# Mutating a nanobody against an Arm DNA-binding domain

The surface covered by this nanobody, on an Arm DNA-binding domain-containing protein from Bordetella hinzii, comprised a glycine-rich turn, two strands with their connecting loop, and the end of a helix.

Target sequence: MPIQVVPLTDARCRRAAFKLGGKNKLPDGGGLYLELKPNGSKTWRMRYVRPSTGKESTLTFGNYPAVSLAAAREKRAEAERKIAAGQDPDLKAAAPPPPPPPATTACRRTPSR

Starting nanobody: EVQLVESGGGLVQPGGSLRLSCAASGSISGVKFMAWYRQAPGKGRELVAGITRGGTTRYADSVKGRFTISRDNAKNTLYLQMNSLRPEDTAVYYCAFLMYSSRLGYLAFYWGQGTLVTVSS

The two are predicted to dock like this:
């Protein structure tokens, strides 16, 4: 059975509230969901498979509304690109390439190299 | 549904070579990443080598320069050429294809059953 997910709207994210015994994970698609917590916070999470181990895991992208629905979708897409490349998406800063050398490189004005 | 079948494992002396194959049946048009994992006795599963849909390869540090991942899209087959084998390469090797699971609603691996590689004198 394929899972059909009706994408969230900003109004739905804004109005949603934790309900004891109710549905408290609101899916948006691609493993992204808004988790409603008893303390009233709303947290963007993403189900995924960690490429380094092949095991299921969950990312946390931050809280609504500081992280908007649109921003959460961008974070999901970025995570999906890393996963599709075989990279763990939750490697803090360590997933990006090393920073460039100190400012002396600004002098590369010639066509060589 | 996708089914993956590994083959090519066996017993080999140190310094020897083996070529693993993973044949896929079913629809693989949505596969994003294809990989070999291994699990040695008493250890966790680890990524050995992977290849993206675009052909970019990745290798565990312990196998770089000795193992080569490749694929044959016409045959829906993933390969792992293993050269200069060492006793520490002894493990069950698993083929895995990463694709969207309509059942789960997100990217997930489909796994083969595994093929045993033993490197011993």

All structures and binding outcomes here were predicted by computation, and none was measured. Residues are numbered sequentially along each chain, without an antibody numbering scheme. Each round mutated the working design, meaning the best design found up to that point.

## Round 1: Leu104Trp and Gly105Lys

In the binder's CDR3 loop, Leu104 grazed target Ile3 and Glu56, and Gly105 made a backbone hydrogen bond to target Gly30. The mutations brought a large predicted loss, and the starting design was kept. No reliable complex emerged. The larger side chains may have crowded the loop's approach to the target.

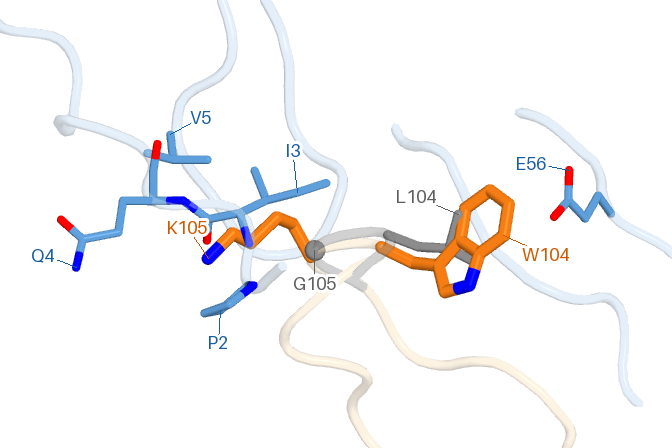
Leu104Trp and Gly105Lys near target Ile3, Val5 and Glu56, with old side chains gray, new ones orange and target residues blue. In every panel, a dashed line is a polar contact in that particular model; the text follows the consensus of the predictions, so the two can differ.

## Round 2: Leu98Val and Tyr106Thr

Binder Leu98 rested on target Ile83, while Tyr106 lay against target Gly30, Gly31, Arg47 and Tyr48 and hydrogen-bonded to Glu56. Predicted affinity was much lower. The variant could not be placed with confidence, perhaps because the shorter side chains fell short of their partners.

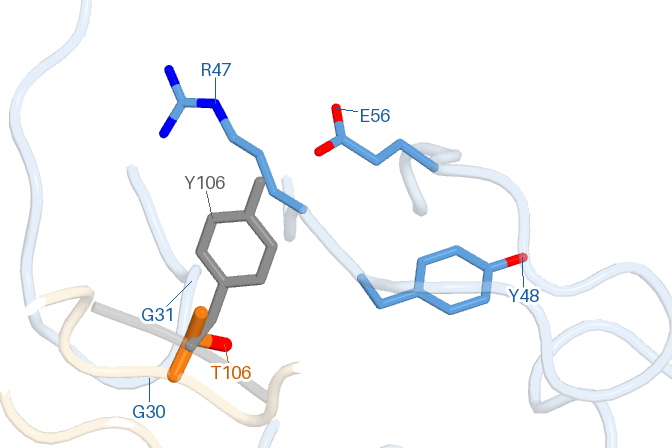
Tyr106Thr beside target Gly30, Gly31, Arg47, Tyr48 and Glu56.

## Round 3: Gly105Arg and Phe109Thr

Binder Gly105 bonded to the backbone of target Gly30, and Phe109 covered target Val49 and Gly54. The pair was predicted to impair binding severely. The binding mode became uncertain, and either added bulk at 105 or reduced hydrophobic surface at 109 could have been responsible.

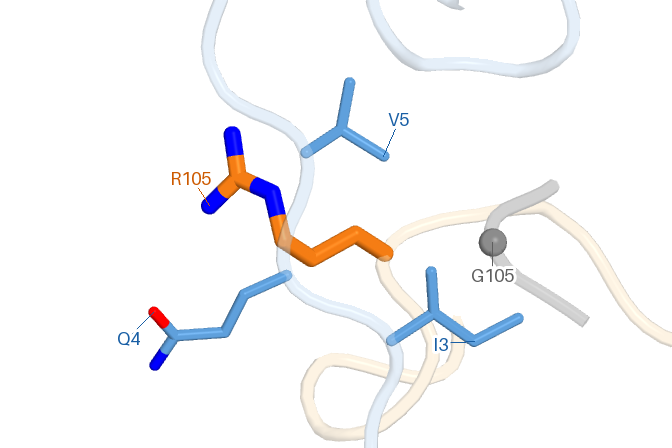
Gly105Arg near target Ile3, Gln4 and Val5.

## Round 4: Phe33Tyr and Ser102Trp

Phe33, in the binder's CDR1, sat against target Ala85 and Gly86, while Ser102 shared a backbone hydrogen bond with target Ile3. These mutations were predicted to be highly damaging. No dependable arrangement was found. A hydroxyl is costly to bury without a partner, which may have counted against tyrosine.

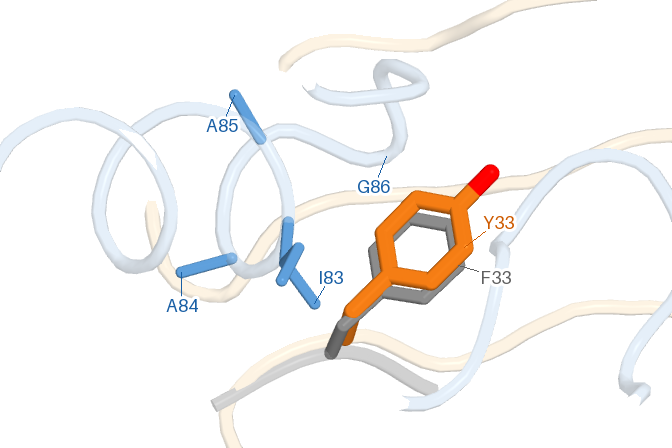
Phe33Tyr beside target Ile83 through Gly86.

## Round 5: Tyr106Leu and Leu107Tyr

Binder Tyr106 spanned the target's glycine turn, Arg47, Tyr48 and Glu56, whereas Leu107 only brushed target Val49, Glu80 and Ile83. A large predicted loss followed, with no trustworthy model of the complex. Leucine could not have kept the hydrogen bond to target Glu56, though the bulkier residue at 107 may also have mattered.

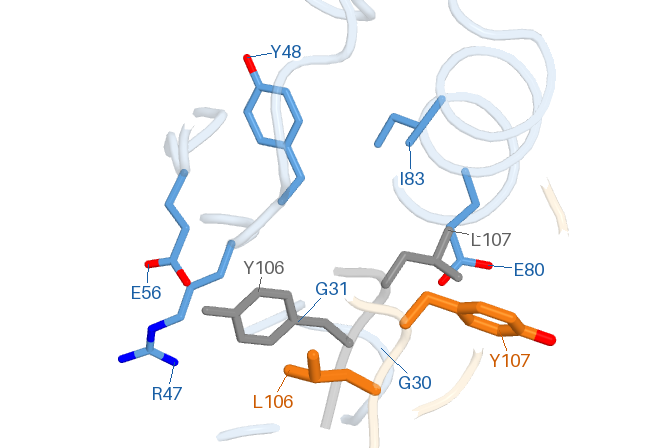
Tyr106Leu and Leu107Tyr with target Arg47, Glu56, Glu80 and Ile83.

## Round 6: Ser102Val and Phe109Ser

Binder Ser102 paired with the backbone of target Ile3, and Phe109 lay over target Val49 and Gly54. Predicted affinity fell sharply, and the binder's position was unresolved. Serine, like threonine before it, was plausibly too small and polar to cover target Val49.

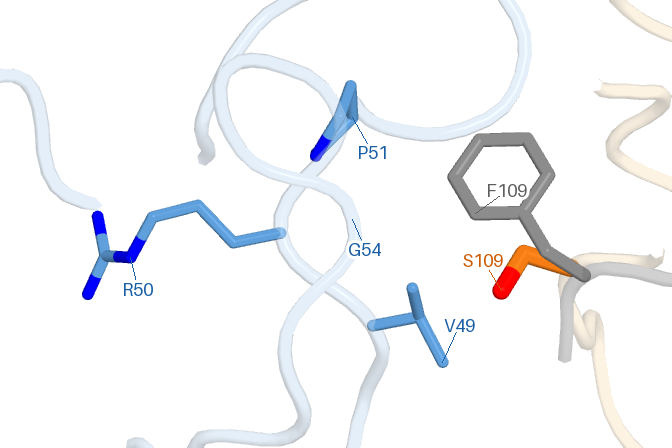
Phe109Ser near target Val49, Arg50, Pro51 and Gly54.

## Round 7: Thr52Ile and Ser102Leu

Thr52, in the binder's CDR2, touched target Ala85, and Ser102 bonded to the backbone of target Ile3. The change was predicted to impair binding greatly. Both small polar residues had become larger and hydrophobic, but without a credible complex the cause stayed unclear.

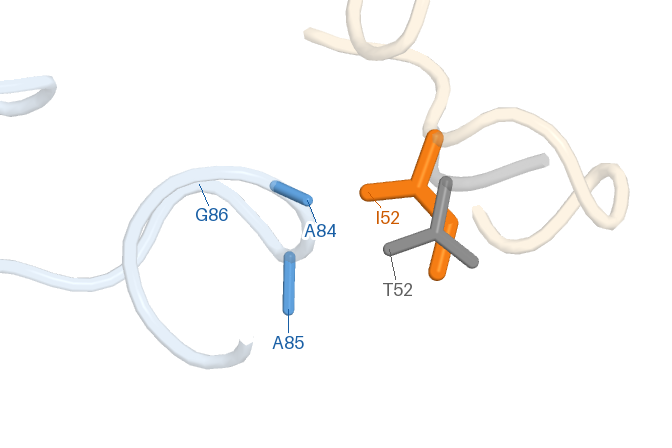
Thr52Ile beside target Ala84, Ala85 and Gly86.

## Round 8: Arg58Tyr and Leu104Tyr

Binder Arg58 ran along target Gly86 and Gln87, while Leu104 lightly touched target Ile3 and Glu56. The result was a large predicted loss, so the starting sequence remained the working design. The variant had no convincing placement. A rigid ring may have followed the target loop less well than flexible arginine.

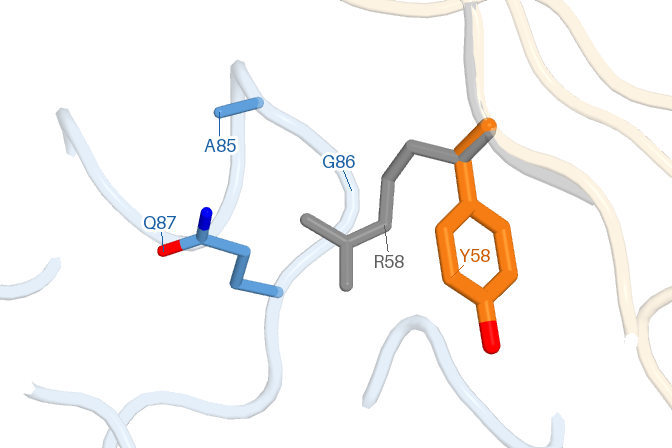
Arg58Tyr near target Ala85, Gly86 and Gln87.

## Round 9: Met34Lys and Phe109Leu

Binder Met34 had no consistent target contact, and Phe109 covered target Val49 and Gly54. The pair was predicted to improve binding, and both mutations entered the working design.

Leu109 kept the same partners, while Lys34 stayed out of contact. Binder Gly105 gained a backbone hydrogen bond to target Gly31, and Ser102 lost its bond to target Ile3. Leucine may have preserved the hydrophobic cover while letting CDR3 settle against the glycine turn, although neither mutation was tested alone.

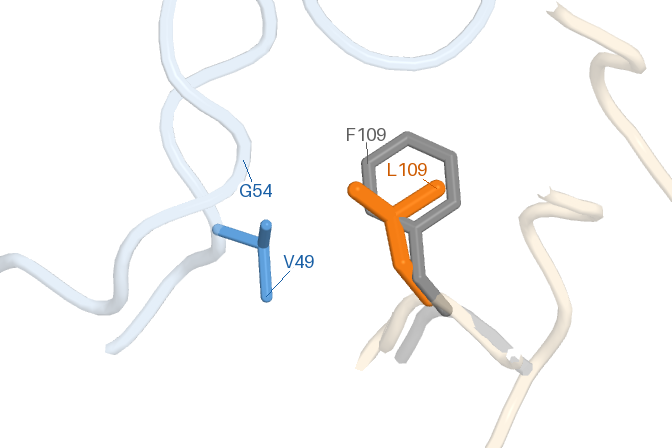
Phe109Leu with target Val49 and Gly54.

## Round 10: Tyr100Ala and Tyr106Phe

Binder Tyr100 made no regular target contact, and Tyr106 now rested on target Gly31, Arg47 and Tyr48. Predicted affinity was far lower than for the working design. The binder shifted: Phe106 met target Gly30, Gly31 and Arg47, and framework Tyr37 lost its packing against target Pro51. Tyr100 may have supported the loop's shape, or position 106 may have needed a polar tip.

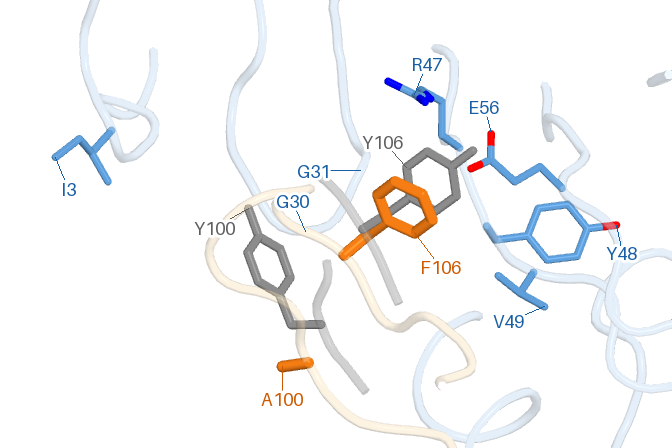
Tyr100Ala and Tyr106Phe with target Gly30, Gly31, Arg47, Tyr48 and Glu56.

## Round 11: Phe33Tyr and Ala108Glu

Binder Phe33 contacted target Ala85 and Gly86, and Ala108 grazed target Val49. This combination was predicted to be very damaging. The binder moved, Tyr33 added target Ala84 to its contacts, and Tyr100 hydrogen-bonded to target Glu80, while Glu108 still only grazed Val49. The extra contacts did not explain the loss, which might have come from placing polar groups beside nonpolar surface.

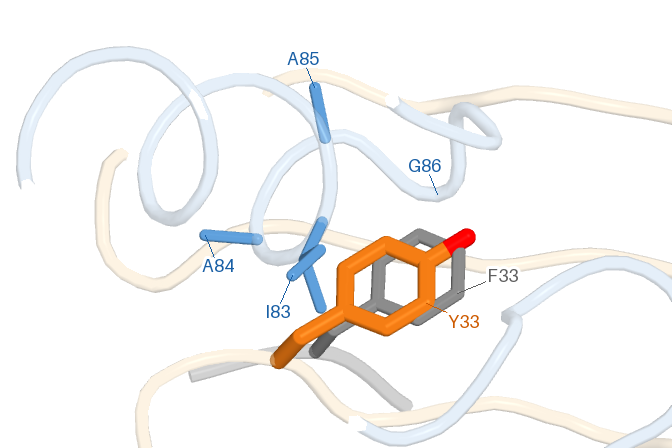
Phe33Tyr with target Ile83, Ala84, Ala85 and Gly86.

## Round 12: Tyr106Phe and Leu107Ile

Binder Tyr106 lay on target Gly31, Arg47 and Tyr48, and Leu107 skimmed target Val49, Glu80 and Ile83. These conservative mutations produced a large predicted loss. Phe106 kept those partners and added target Gly30, and Ile107 pressed against target Glu80, so the contacts offered little explanation. The missing hydroxyl, shared with round 10, was one possible cause, and isoleucine's branching was another.

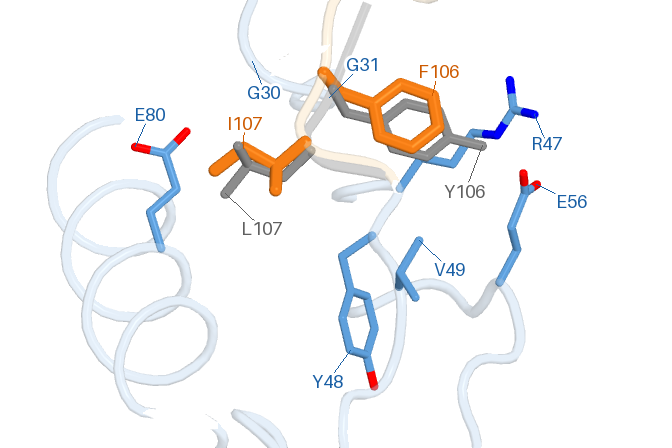
Tyr106Phe and Leu107Ile near target Gly30, Gly31, Arg47, Tyr48 and Glu80.

## Round 13: Phe33Tyr and Arg58Gly

Between them, binder Phe33 and Arg58 covered target Ala85, Gly86 and Gln87. Replacing both was predicted to impair binding badly, and no reliable complex resulted. Glycine removed the side chain that had lain along the target loop, but Tyr33 was also suspect, having appeared in two earlier losses.

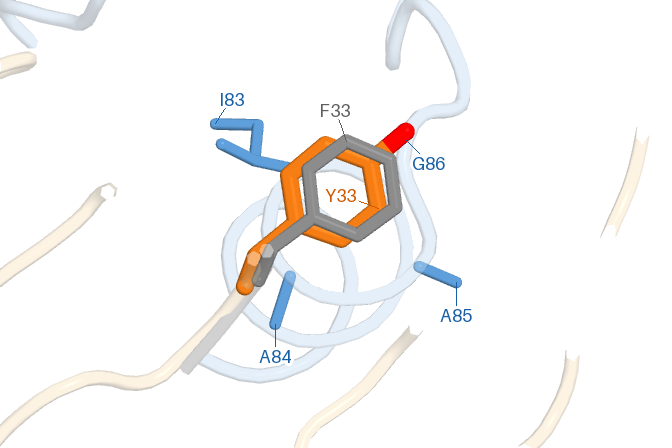
Phe33Tyr near target Ile83 through Gly86.

## Round 14: Thr56Glu and Ser102Pro

Neither binder Thr56 nor Ser102 had a persistent target contact in the working design. The mutations gave a predicted gain and were both carried forward. The binder's new Glu56 remained out of contact, and Pro102 just reached target Pro2. Such slight contact hardly explained the result. Proline may have stiffened CDR3, or the added negative charge may have suited this basic target.

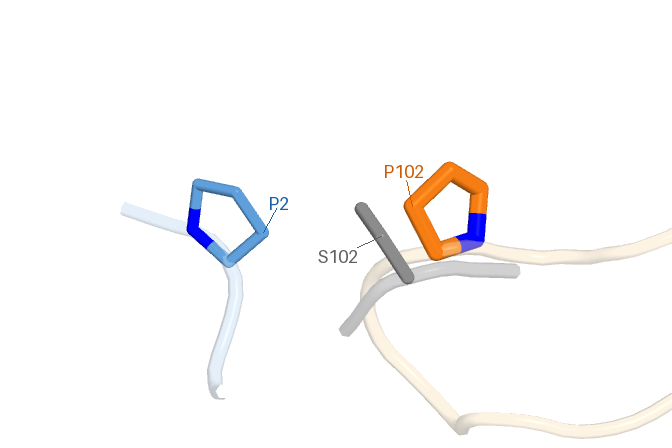
Ser102Pro beside target Pro2.

## Round 15: Phe33Leu and Leu107Ile

Binder Phe33 sat on target Ala85 and Gly86, while Leu107 brushed target Val49, Glu80, Ile83 and Ala84. Predicted affinity dropped steeply, and the binding geometry was uncertain. A flat ring may have fitted the helix end better than leucine, although Ile107 had also accompanied the loss in round 12.

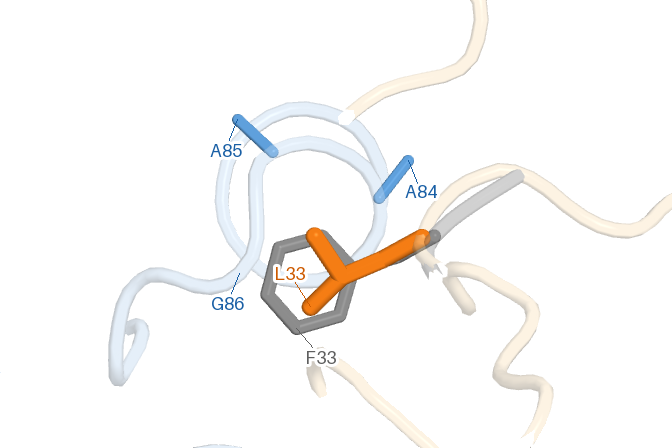
Phe33Leu near target Ala84, Ala85 and Gly86.

## Round 16: Arg58Ser and Gly105Asn

Binder Arg58 lay along target Gly86 and Gln87, and Gly105 made backbone hydrogen bonds to target Gly30 and Gly31. The pair was predicted to be strongly damaging. In a shifted complex, Asn105 kept those bonds and touched target Val5, and binder Leu107 settled on target Glu80, but Ser58 lost touch with the target. Losing the arginine's packing was a plausible cause, as was strain from replacing glycine.

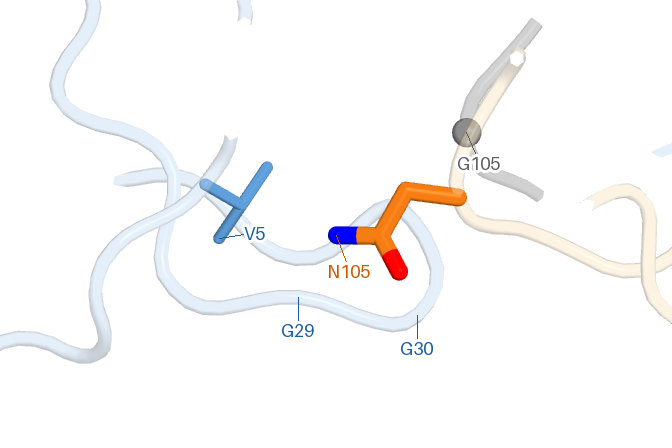
Gly105Asn with target Val5, Gly29 and Gly30.

## Round 17: Lys32Met and Thr52Ile

Binder Lys32 and Thr52 rested on target Ala84 and Ala85, respectively. Mutating them led to a large predicted loss. Each replacement kept its partner, yet binder Phe33 lost its packing against target Ala85. Isoleucine may have crowded that neighboring ring, which would also fit round 7.

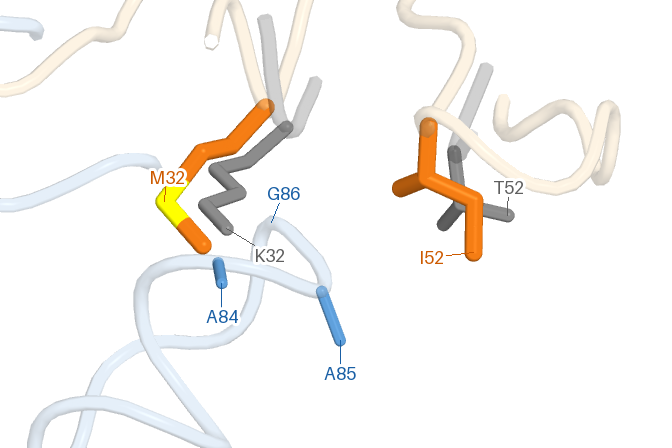
Lys32Met and Thr52Ile beside target Ala84, Ala85 and Gly86.

## Round 18: Ser101Asp and Tyr106Arg

Binder Ser101 had no stable target contact, while Tyr106 touched target Gly30, Gly31, Arg47 and Tyr48 and hydrogen-bonded to target Glu56. The mutations were predicted to be advantageous, and both joined the working design.

Arg106 still lay against target Gly30, Gly31 and Arg47 and formed a salt bridge with target Glu56. Binder Leu107 gained firmer contact with target Glu80, and Asp101 found no partner on the target. The salt bridge may have outweighed repulsion from the nearby target Arg47, though Asp101 could also have contributed.

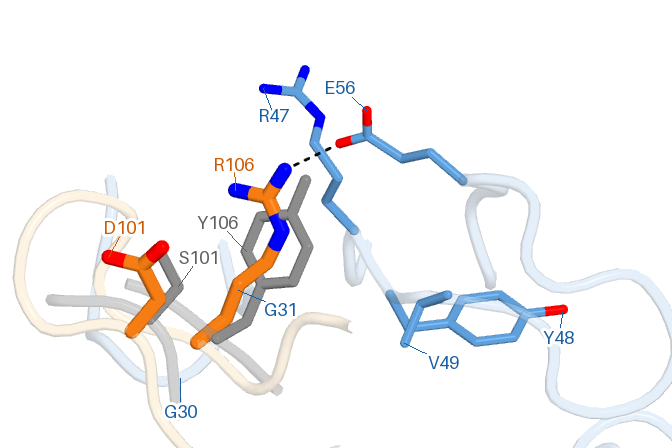
Ser101Asp and Tyr106Arg with target Gly30, Gly31, Arg47 and Glu56.

## The final design and what the target favored

The best design came from round 18 and carried Met34Lys, Thr56Glu, Ser101Asp, Ser102Pro, Tyr106Arg and Phe109Leu. Its predicted affinity was much higher than that of the starting design, and its interface was modelled with confidence.

Final nanobody: EVQLVESGGGLVQPGGSLRLSCAASGSISGVKFKAWYRQAPGKGRELVAGITRGGETRYADSVKGRFTISRDNAKNTLYLQMNSLRPEDTAVYYCAFLMYDPRLGRLALYWGQGTLVTVSS

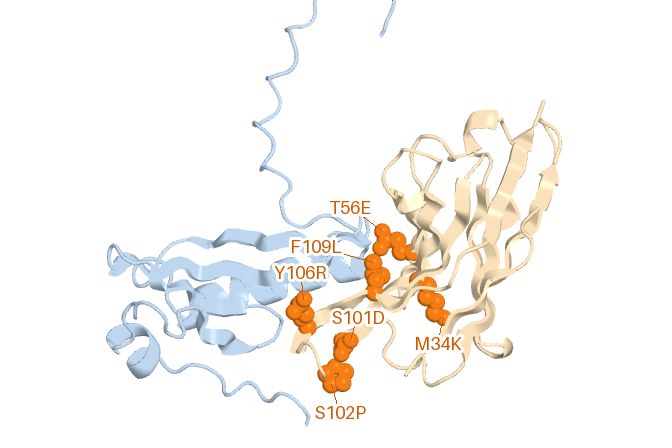
The whole final complex, with the target pale blue, the binder pale orange and the mutated side chains as orange spheres.

Because mutations came in pairs, preferences at single positions remained inferences. At the target's glycine turn, the predictions favored glycine at binder position 105 for a close backbone hydrogen bond. At 106 they favored a long side chain with a polar or positive tip that could reach target Glu56. Over target Val49 and Gly54, they favored a hydrophobic residue at 109, with leucine in the best design. The binder's framework residues Tyr37, Leu47 and Trp111 held target Pro51 through Gly54, but were never varied.

Around the target's helix end, the predictions favored keeping the original binder residues: aromatic Phe33, small Thr52, long Lys32 and Arg58, and aliphatic Leu98 and Leu107. They disfavored variants with tyrosine or leucine at 33, isoleucine at 52 or 107, a replacement for Arg58 or Gly105, an aromatic ring at 104, a short or nonpolar residue at 106, or a small polar residue at 109. Every predicted gain left the residues facing the helix end unmutated and included a change at a position with no steady target contact.